Biochemist: This site on a Rap1a immunity protein domain-containing protein from Methylococcaceae mixes aromatic and aliphatic side chains with polar and acidic ones. How does a nanobody cover such a surface while compensating for the water it displaces?

The target is: MKKTLIIFLLIYTSFSQAAYFMDSAELKELLIDFDAYQENREIRYMAKASQYVGYVTGVVDSLDGSRFCLTKGVSAEHASGIVSKYLRDHPDGLDRHASEIISTVLAASFPCRR

The starting nanobody is: QVQLVESGGGLVQAGGSLRLSCAASGRTSRDFAYGWFRQAPGKERDIVAAINSDGTKTYYADSVKGRFTISRDNAKNTVYLQMNSLKPEDTAVYYCNAAPFPGLLLLPGASWGQGTQVTVSS

Backbone model:
């Protein structure tokens, strides 16, 4: 029983490793310009705000209907705003996939029915 | 891909008005931001006006502020450009474009329609 549990835990942790291209620190850098846009402040680089929205849109297109269920008419800008608010409220820049952060936030705001 | 069809252009005297329409169809992700662009002969295609997905933010080029109004009807998937107090320098082919965010409207490789000609006579 104890030996079997140890083997299961080791195998389970090995399967949790995943490759990613964007971490939370990179995502937060893009947010500087998206937040300026949202707040009608001067934007340093519109390209960074655009990259942020593009990344969120890519996550939504990949995971909507499985990890979260957006209601009809939720725009990329609106979903991006929900994510940016969460990250400003939770500044603990952990080593997490940006996509995992986004999917977790959107799942809390837009849970799938059962 | 989204498909965009511009209409409402024509010949008008200076001081007149026109209303352009841009009908969107085909596959869309969610709600898009839209922009009106124009290209005069021998010139680059320039942004005229833009509107974000829910219509809460608009942009106008300085040359059209106070004369042109961008609006949208999401139920009809249509974007409008009301052009008042038209001047000969507004003569151009007008195009619309769509993107998930206003900052993406100028990216290379965007789909453009045939545009609609606006000619303002003296």
């Amino acid at each position: 029983m104890k030996k079997t549990l140890i083997i299961f835990l080791l195998i389970y942790t090995s399967f949790s490793q995943a490759a990613y291209f964007m971490d939370s620190a990179e995502l937060k850098e893009l947010l500087i310009d998206f937040d300026a846009y949202q707040e009608n402040r001067e934007i340093r680089y519109m390209a960074k705000a655009s990259q942020y929205v593009g990344y969120v849109t890519g996550v939504v297109d990949s995971l909507d209907g499985s990890r979260f269920c957006l209601t009809k008419g939720v725009s990329a800008e609106h979903a991006s705003g929900i994510v940016s608010k969460y990250l400003r409220d939770h500044p603990d820049g952990l080593d997490r996939h940006a996509s995992e952060i986004i999917s977790t936030v959107l799942a809390a705001s837009f849970p799938c029915r059962r | 891909q989204v498909q965009l069809v511009e209409s409402g252009g024509g010949l008008v005297q200076a001081g007149g008005s026109l209303r352009l329409s841009c009908a969107a169809s085909g596959r869309t992700s969610r709600d898009f931001a839209y922009g009106w662009f124009r290209q005069a002969p021998g010139k680059e295609r320039d942004i005229v006006a833009a509107i974000n997905s829910d219509g809460t933010k608009t942009y106008y080029a300085d040359s059209v502020k106070g004369r042109f109004t961008i609006s949208r009807d999401n139920a009809k998937n249509t974007v409008y450009l009301q052009m008042n107090s038209l001047k000969p320098e507004d003569t151009a082919v007008y195009y619309c474009n769509a993107a998930p965010f206003p900052g993406l409207l100028l990216l290379p490789g965007a789909s453009w329609g045939q545009g609609t000609q606006v000619t303002v006579s003296s």

Structural biologist: The structures, and every verdict on binding, are computed rather than measured. Numbering is sequential along each chain, with no antibody scheme. Initially, the binder's R30 in CDR1 forms a salt bridge with target D64. In CDR2, N52, S53 and K57 hydrogen-bond to target E77, S75 and N40, respectively. In CDR3, F101 and L104 lie against the target's helices. Each trial is compared with the template, the best design so far.

Biochemist: With F to N at position 101, is binding tightened or loosened?

Structural biologist: Greatly loosened, by the look of the prediction. The binder's F101 rests against target F34, Y37, M46, A49, S50 and V53, whereas the variant has no reliable pose. A small polar amide probably cannot replace a ring on this largely nonpolar patch.

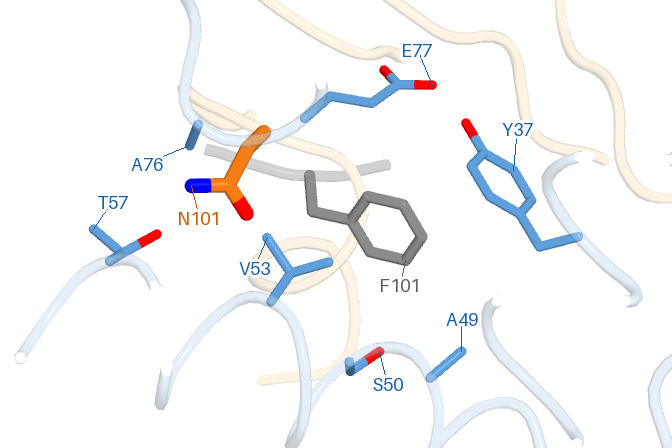
F to N at position 101, with the old side chain gray, the new one orange and target residues, including Y37, A49 and V53, blue. Here and below, any dashes link polar atoms that lie close in one sampled model; the text follows the consensus of the predictions, so the two can differ.

Biochemist: For P to R at position 102, which way does binding move?

Structural biologist: Downward: predicted binding deteriorates sharply. The binder's P102 only grazes target Y37, and the variant cannot be placed with confidence. So little contact explains little, though proline's restricted backbone may shape the loop.

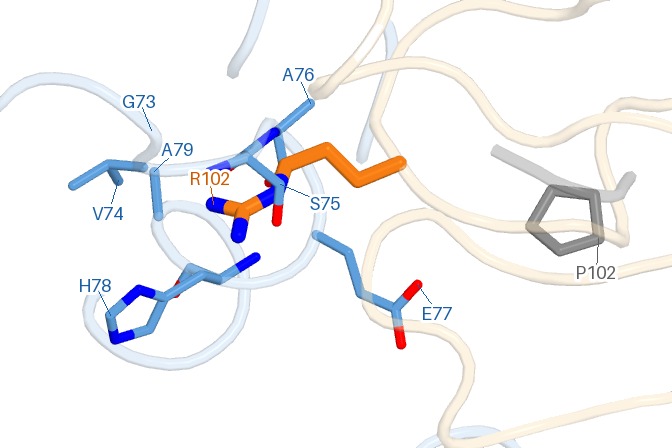
P to R at position 102, overlaid on the template's pose, with target S75, A76 and E77.

Biochemist: Say whether F to R at position 101 raises binding.

Structural biologist: It doesn't; it lowers predicted binding severely. The ring's contacts around target F34, Y37 and V53 give way to an uncertain pose. Arginine offers bulk, but burying its charge there would presumably be costly.

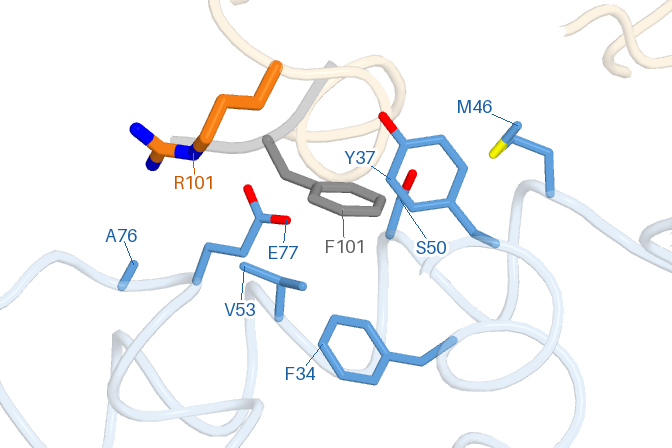
F to R at position 101, with target F34, Y37, M46 and V53.

Biochemist: How is the thermodynamic favourability of binding affected by F to Y at position 101 with L to I at position 104?

Structural biologist: It is computed to go far down. In the template, F101 occupies the nonpolar patch and L104 meets target S50; the variant's contacts are uncertain. The added hydroxyl, the shifted branch or both could be responsible.

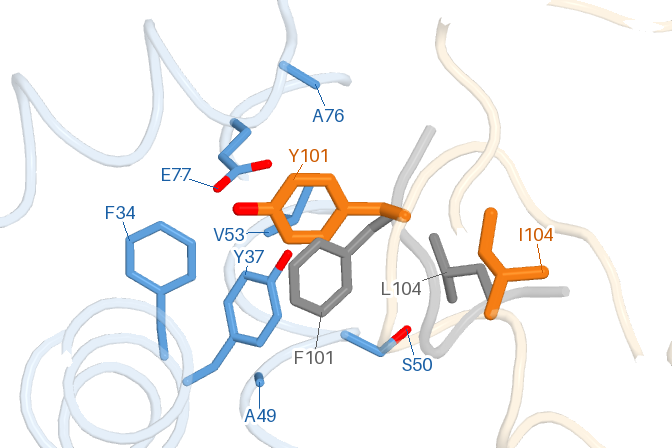
F to Y at position 101 and L to I at position 104, with target F34, Y37, S50 and V53.

Biochemist: Does K to L at position 57 tighten or loosen binding?

Structural biologist: It loosens it, according to the model. The binder's K57 lies against target Y37 and hydrogen-bonds to N40. Leucine touches both, but its side chain cannot donate a hydrogen bond, which likely accounts for the loss.

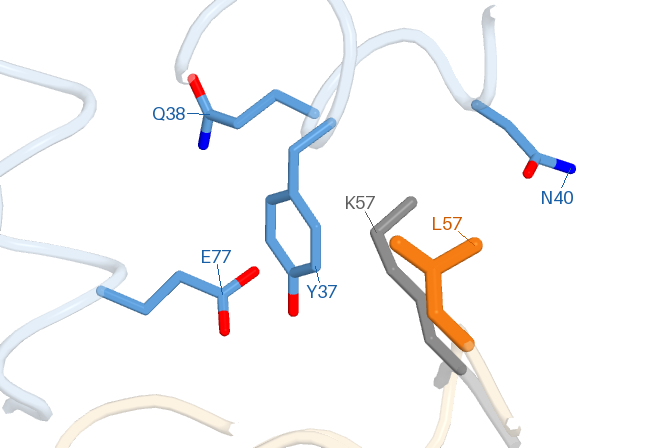
K to L at position 57, with target Y37, Q38 and N40.

Biochemist: Give the direction of any change for R to P at position 30.

Structural biologist: Steeply downward, in the prediction. The binder's R30 pairs with target D64, and with proline no dependable pose emerges. Proline removes the positive charge and constrains the CDR1 backbone, and either might matter.

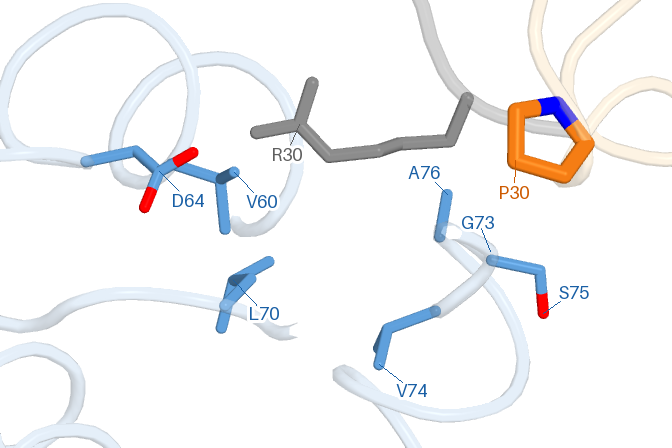
R to P at position 30, overlaid on the template's pose, with target D64, L70 and G73.

Biochemist: Does S to G at position 29, with N to H at position 52, raise binding?

Structural biologist: It doesn't; modelled binding is much weaker. The binder's S29 has no steady partner, while N52 hydrogen-bonds to target E77. The variant's placement is unresolved. Histidine may disturb that bond, or glycine may make CDR1 too flexible.

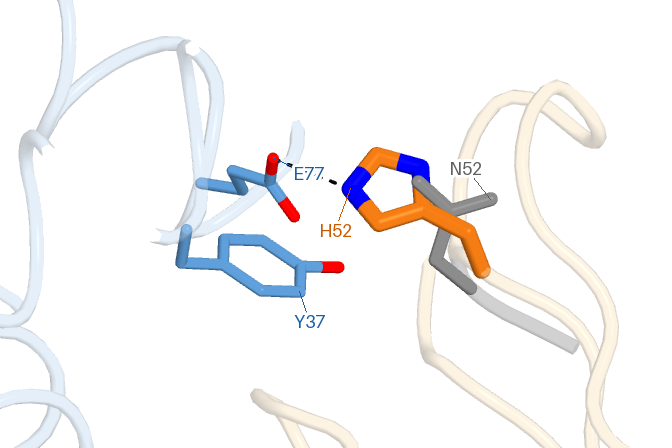
N to H at position 52, with target Y37 and E77.

Biochemist: What happens to the favourability of binding with S to G at position 53 and G to E at position 103?

Structural biologist: It is predicted to drop a long way. The binder's S53 loses the hydroxyl available to target S75, and G103, which only brushes target M46 and S50, acquires a charge. No trustworthy pose results, and the two effects cannot be separated.

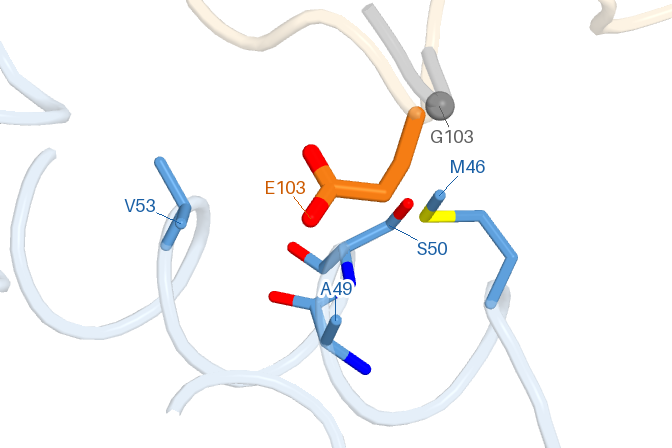
G to E at position 103, overlaid on the template's pose, with target M46, A49 and S50.

Biochemist: With F to Y at position 101 and G to R at position 103, is binding tighter or looser?

Structural biologist: Far looser, as modelled. The template's F101 and G103 both lie by target M46 and S50, but the new side chains cannot be located reliably. Both add polarity near a greasy surface, a plausible cost that cannot be assigned to either alone.

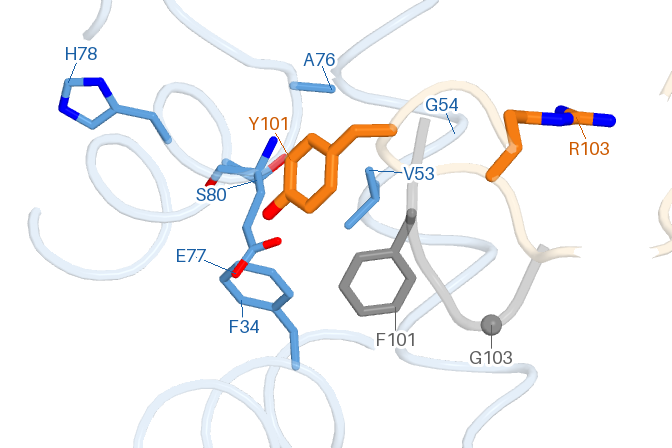
F to Y at position 101 and G to R at position 103, overlaid on the template's pose, with target F34, V53 and E77.

Biochemist: For G to F at position 103, which way does binding go?

Structural biologist: Upward: predicted binding improves, and this becomes the template. Where glycine hardly reached the target, F103 nestles against target Y37, I43, M46 and A49, probably burying more nonpolar surface. The binder's F101 gives up target M46. Meanwhile, binder S29 gains a backbone-to-backbone hydrogen bond with target G73, R30 meets target L70, and K57 hydrogen-bonds to the backbone of target Y37.

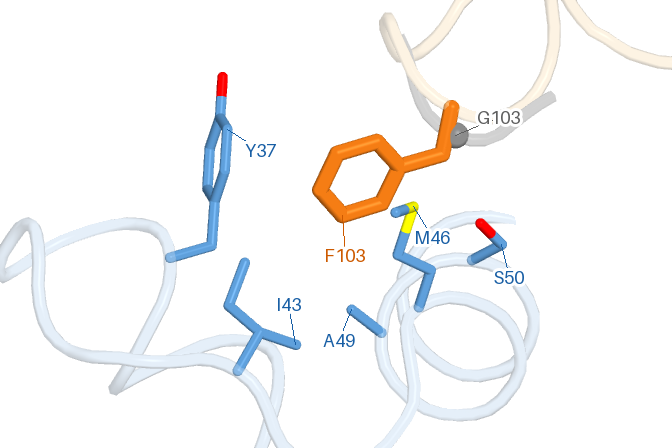
G to F at position 103, with target Y37, I43, M46 and A49.

Biochemist: Say whether D to L at position 31, with L to F at position 104, raises binding.

Structural biologist: It does, in the prediction, and both join F103 in the template. The binder's D31 touched only target G73, whereas L31 spans G73, V74 and S75. F104 keeps leucine's contact with target S50 and adds V53. Broader nonpolar packing may explain the gain, though neither substitution is tested alone.

Elsewhere, the binder's S53 shows its original hydrogen bond to target S75 again, K57 reaches target Q38, and F101 reaches target E77. Binder S29 loses its bond to target G73, and R30 leaves target D64 and L70, so that salt bridge appears dispensable here.

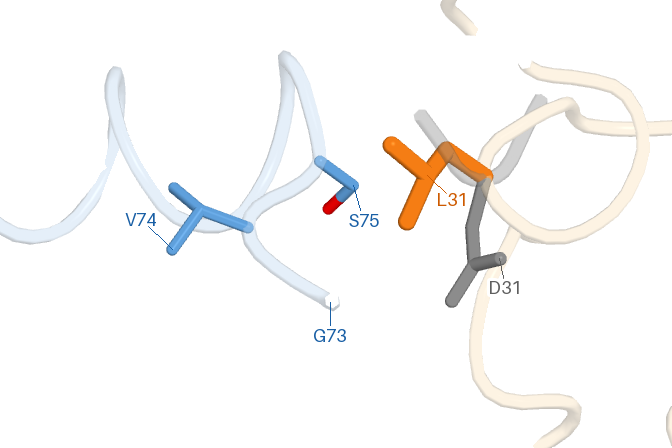
D to L at position 31, with target G73, V74 and S75.

Biochemist: How does the favourability of binding respond to P to F at position 100 with F to G at position 103?

Structural biologist: The computed favourability falls sharply. The binder's P100 just skims target A76, while F103 covers target Y37, I43, M46 and A49. The variant has no convincing pose. Removing that ring probably hurts, and replacing the proline may add to the damage.

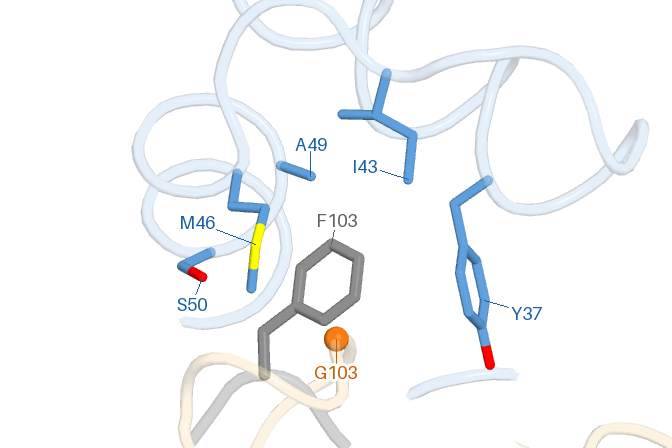
F to G at position 103, overlaid on the template's pose, with target Y37, I43, M46 and A49.

Biochemist: With P to S at position 102, is binding tightened or loosened?

Structural biologist: Loosened a great deal, the model suggests. The binder's P102 has only glancing contact with target Y37 and E77, yet serine leaves the pose in doubt. Since large arginine and small serine both fare badly, I infer that the loop depends on proline's geometry.

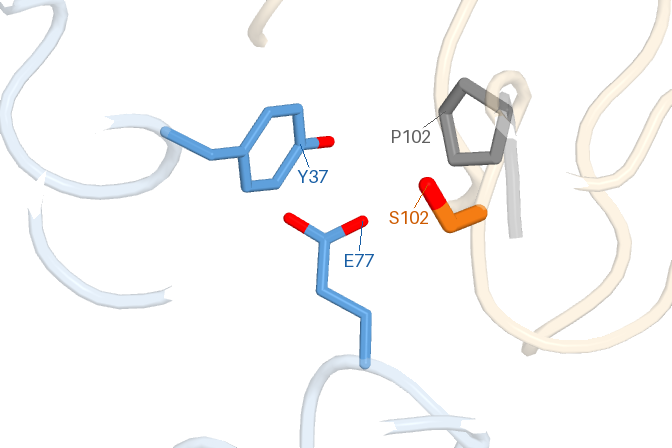
P to S at position 102, overlaid on the template's pose, with target Y37 and E77.

Biochemist: Indicate the direction of any change for F to Y at position 101 on its own.

Structural biologist: Downward: expected binding deteriorates greatly. Tyrosine meets target F34, Y37, V53 and E77 just as phenylalanine does, so the contacts don't explain it. Perhaps the hydroxyl is crowded, or sheds water without finding a partner.

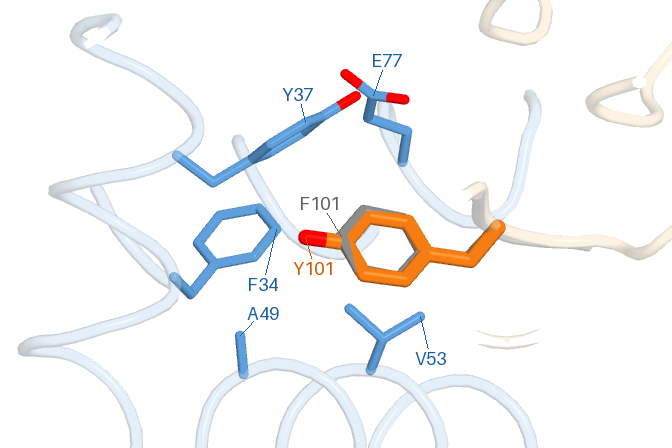
F to Y at position 101, with target F34, Y37, V53 and E77.

Biochemist: Does N to M at position 52, with P to D at position 100, raise binding?

Structural biologist: It doesn't; predicted binding is far lower. The template's N52 hydrogen-bonds to target E77 and P100 sits lightly by target A76; the variant's arrangement is unclear. Methionine cannot supply that bond, and aspartate might repel E77 or reshape the loop. Either substitution could be at fault.

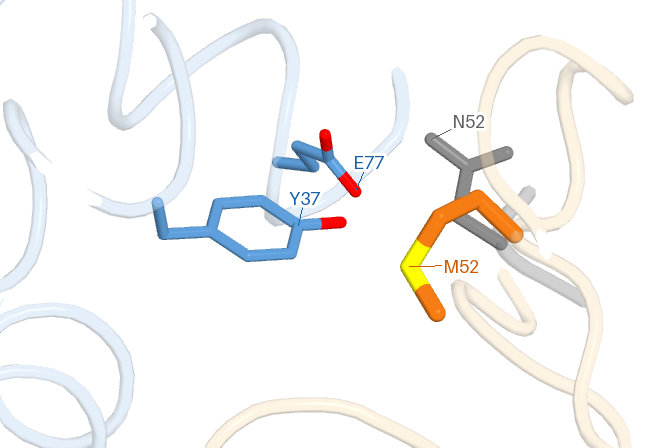
N to M at position 52, overlaid on the template's pose, with target Y37 and E77.

Biochemist: How is the thermodynamic favourability of binding affected by P to Y at position 100?

Structural biologist: It goes far down in the calculation. Proline scarcely reached target A76, while tyrosine presses against target T57 and A76, and the binder's F101 regains target A49 and S50. However, binder L31 loses target V74, and F103 loses target A49. The larger residue may shift the loops at a cost that outweighs its new contacts.

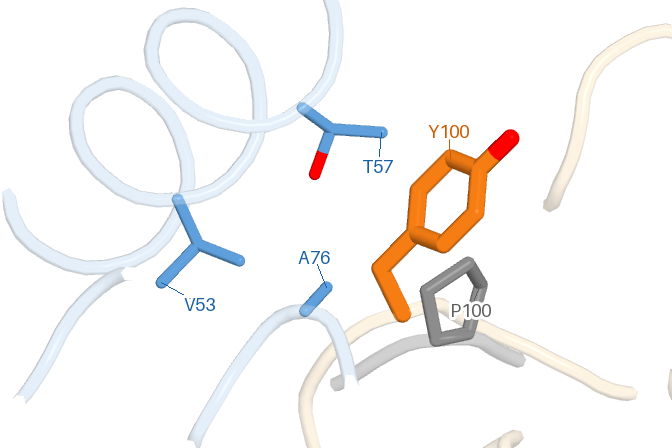
P to Y at position 100, with target V53, T57 and A76.

Biochemist: Which design comes out best overall?

Structural biologist: The one carrying D to L at position 31, G to F at position 103 and L to F at position 104. It is predicted to bind far better than the starting nanobody, with a confidently modelled interface.

Its sequence is: QVQLVESGGGLVQAGGSLRLSCAASGRTSRLFAYGWFRQAPGKERDIVAAINSDGTKTYYADSVKGRFTISRDNAKNTVYLQMNSLKPEDTAVYYCNAAPFPFFLLLPGASWGQGTQVTVSS

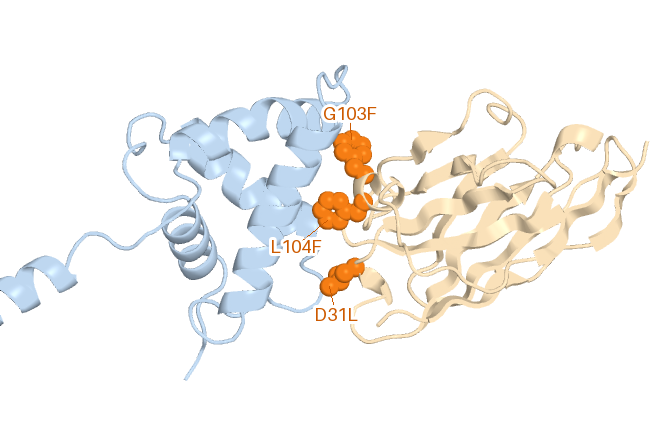
The whole final complex, with the target pale blue, the binder pale orange and the side chains that differ from the start as orange spheres.

Biochemist: So what does this target want from a binder?

Structural biologist: The predictions favour nonpolar rings in CDR3: F101 against target F34, Y37, V53 and E77, and F103 against target Y37, I43, M46 and A49. They also favour, as a pair, binder F104 over target S50 and V53 and binder L31 along target G73 to S75.

CDR2 supplies the hydrogen bonds: N52 to target E77, S53 to target S75, and K57 to target N40 and the backbone of Y37 and Q38. The case for a polar side chain is clearest at binder position 57, since 52 and 53 change only alongside other positions.

The predictions argue for keeping the binder's prolines at 100 and 102, although they hardly touch the target. They argue against proline at 30, against polarity at 101, even a single hydroxyl, and, on paired evidence only, against charge at 103.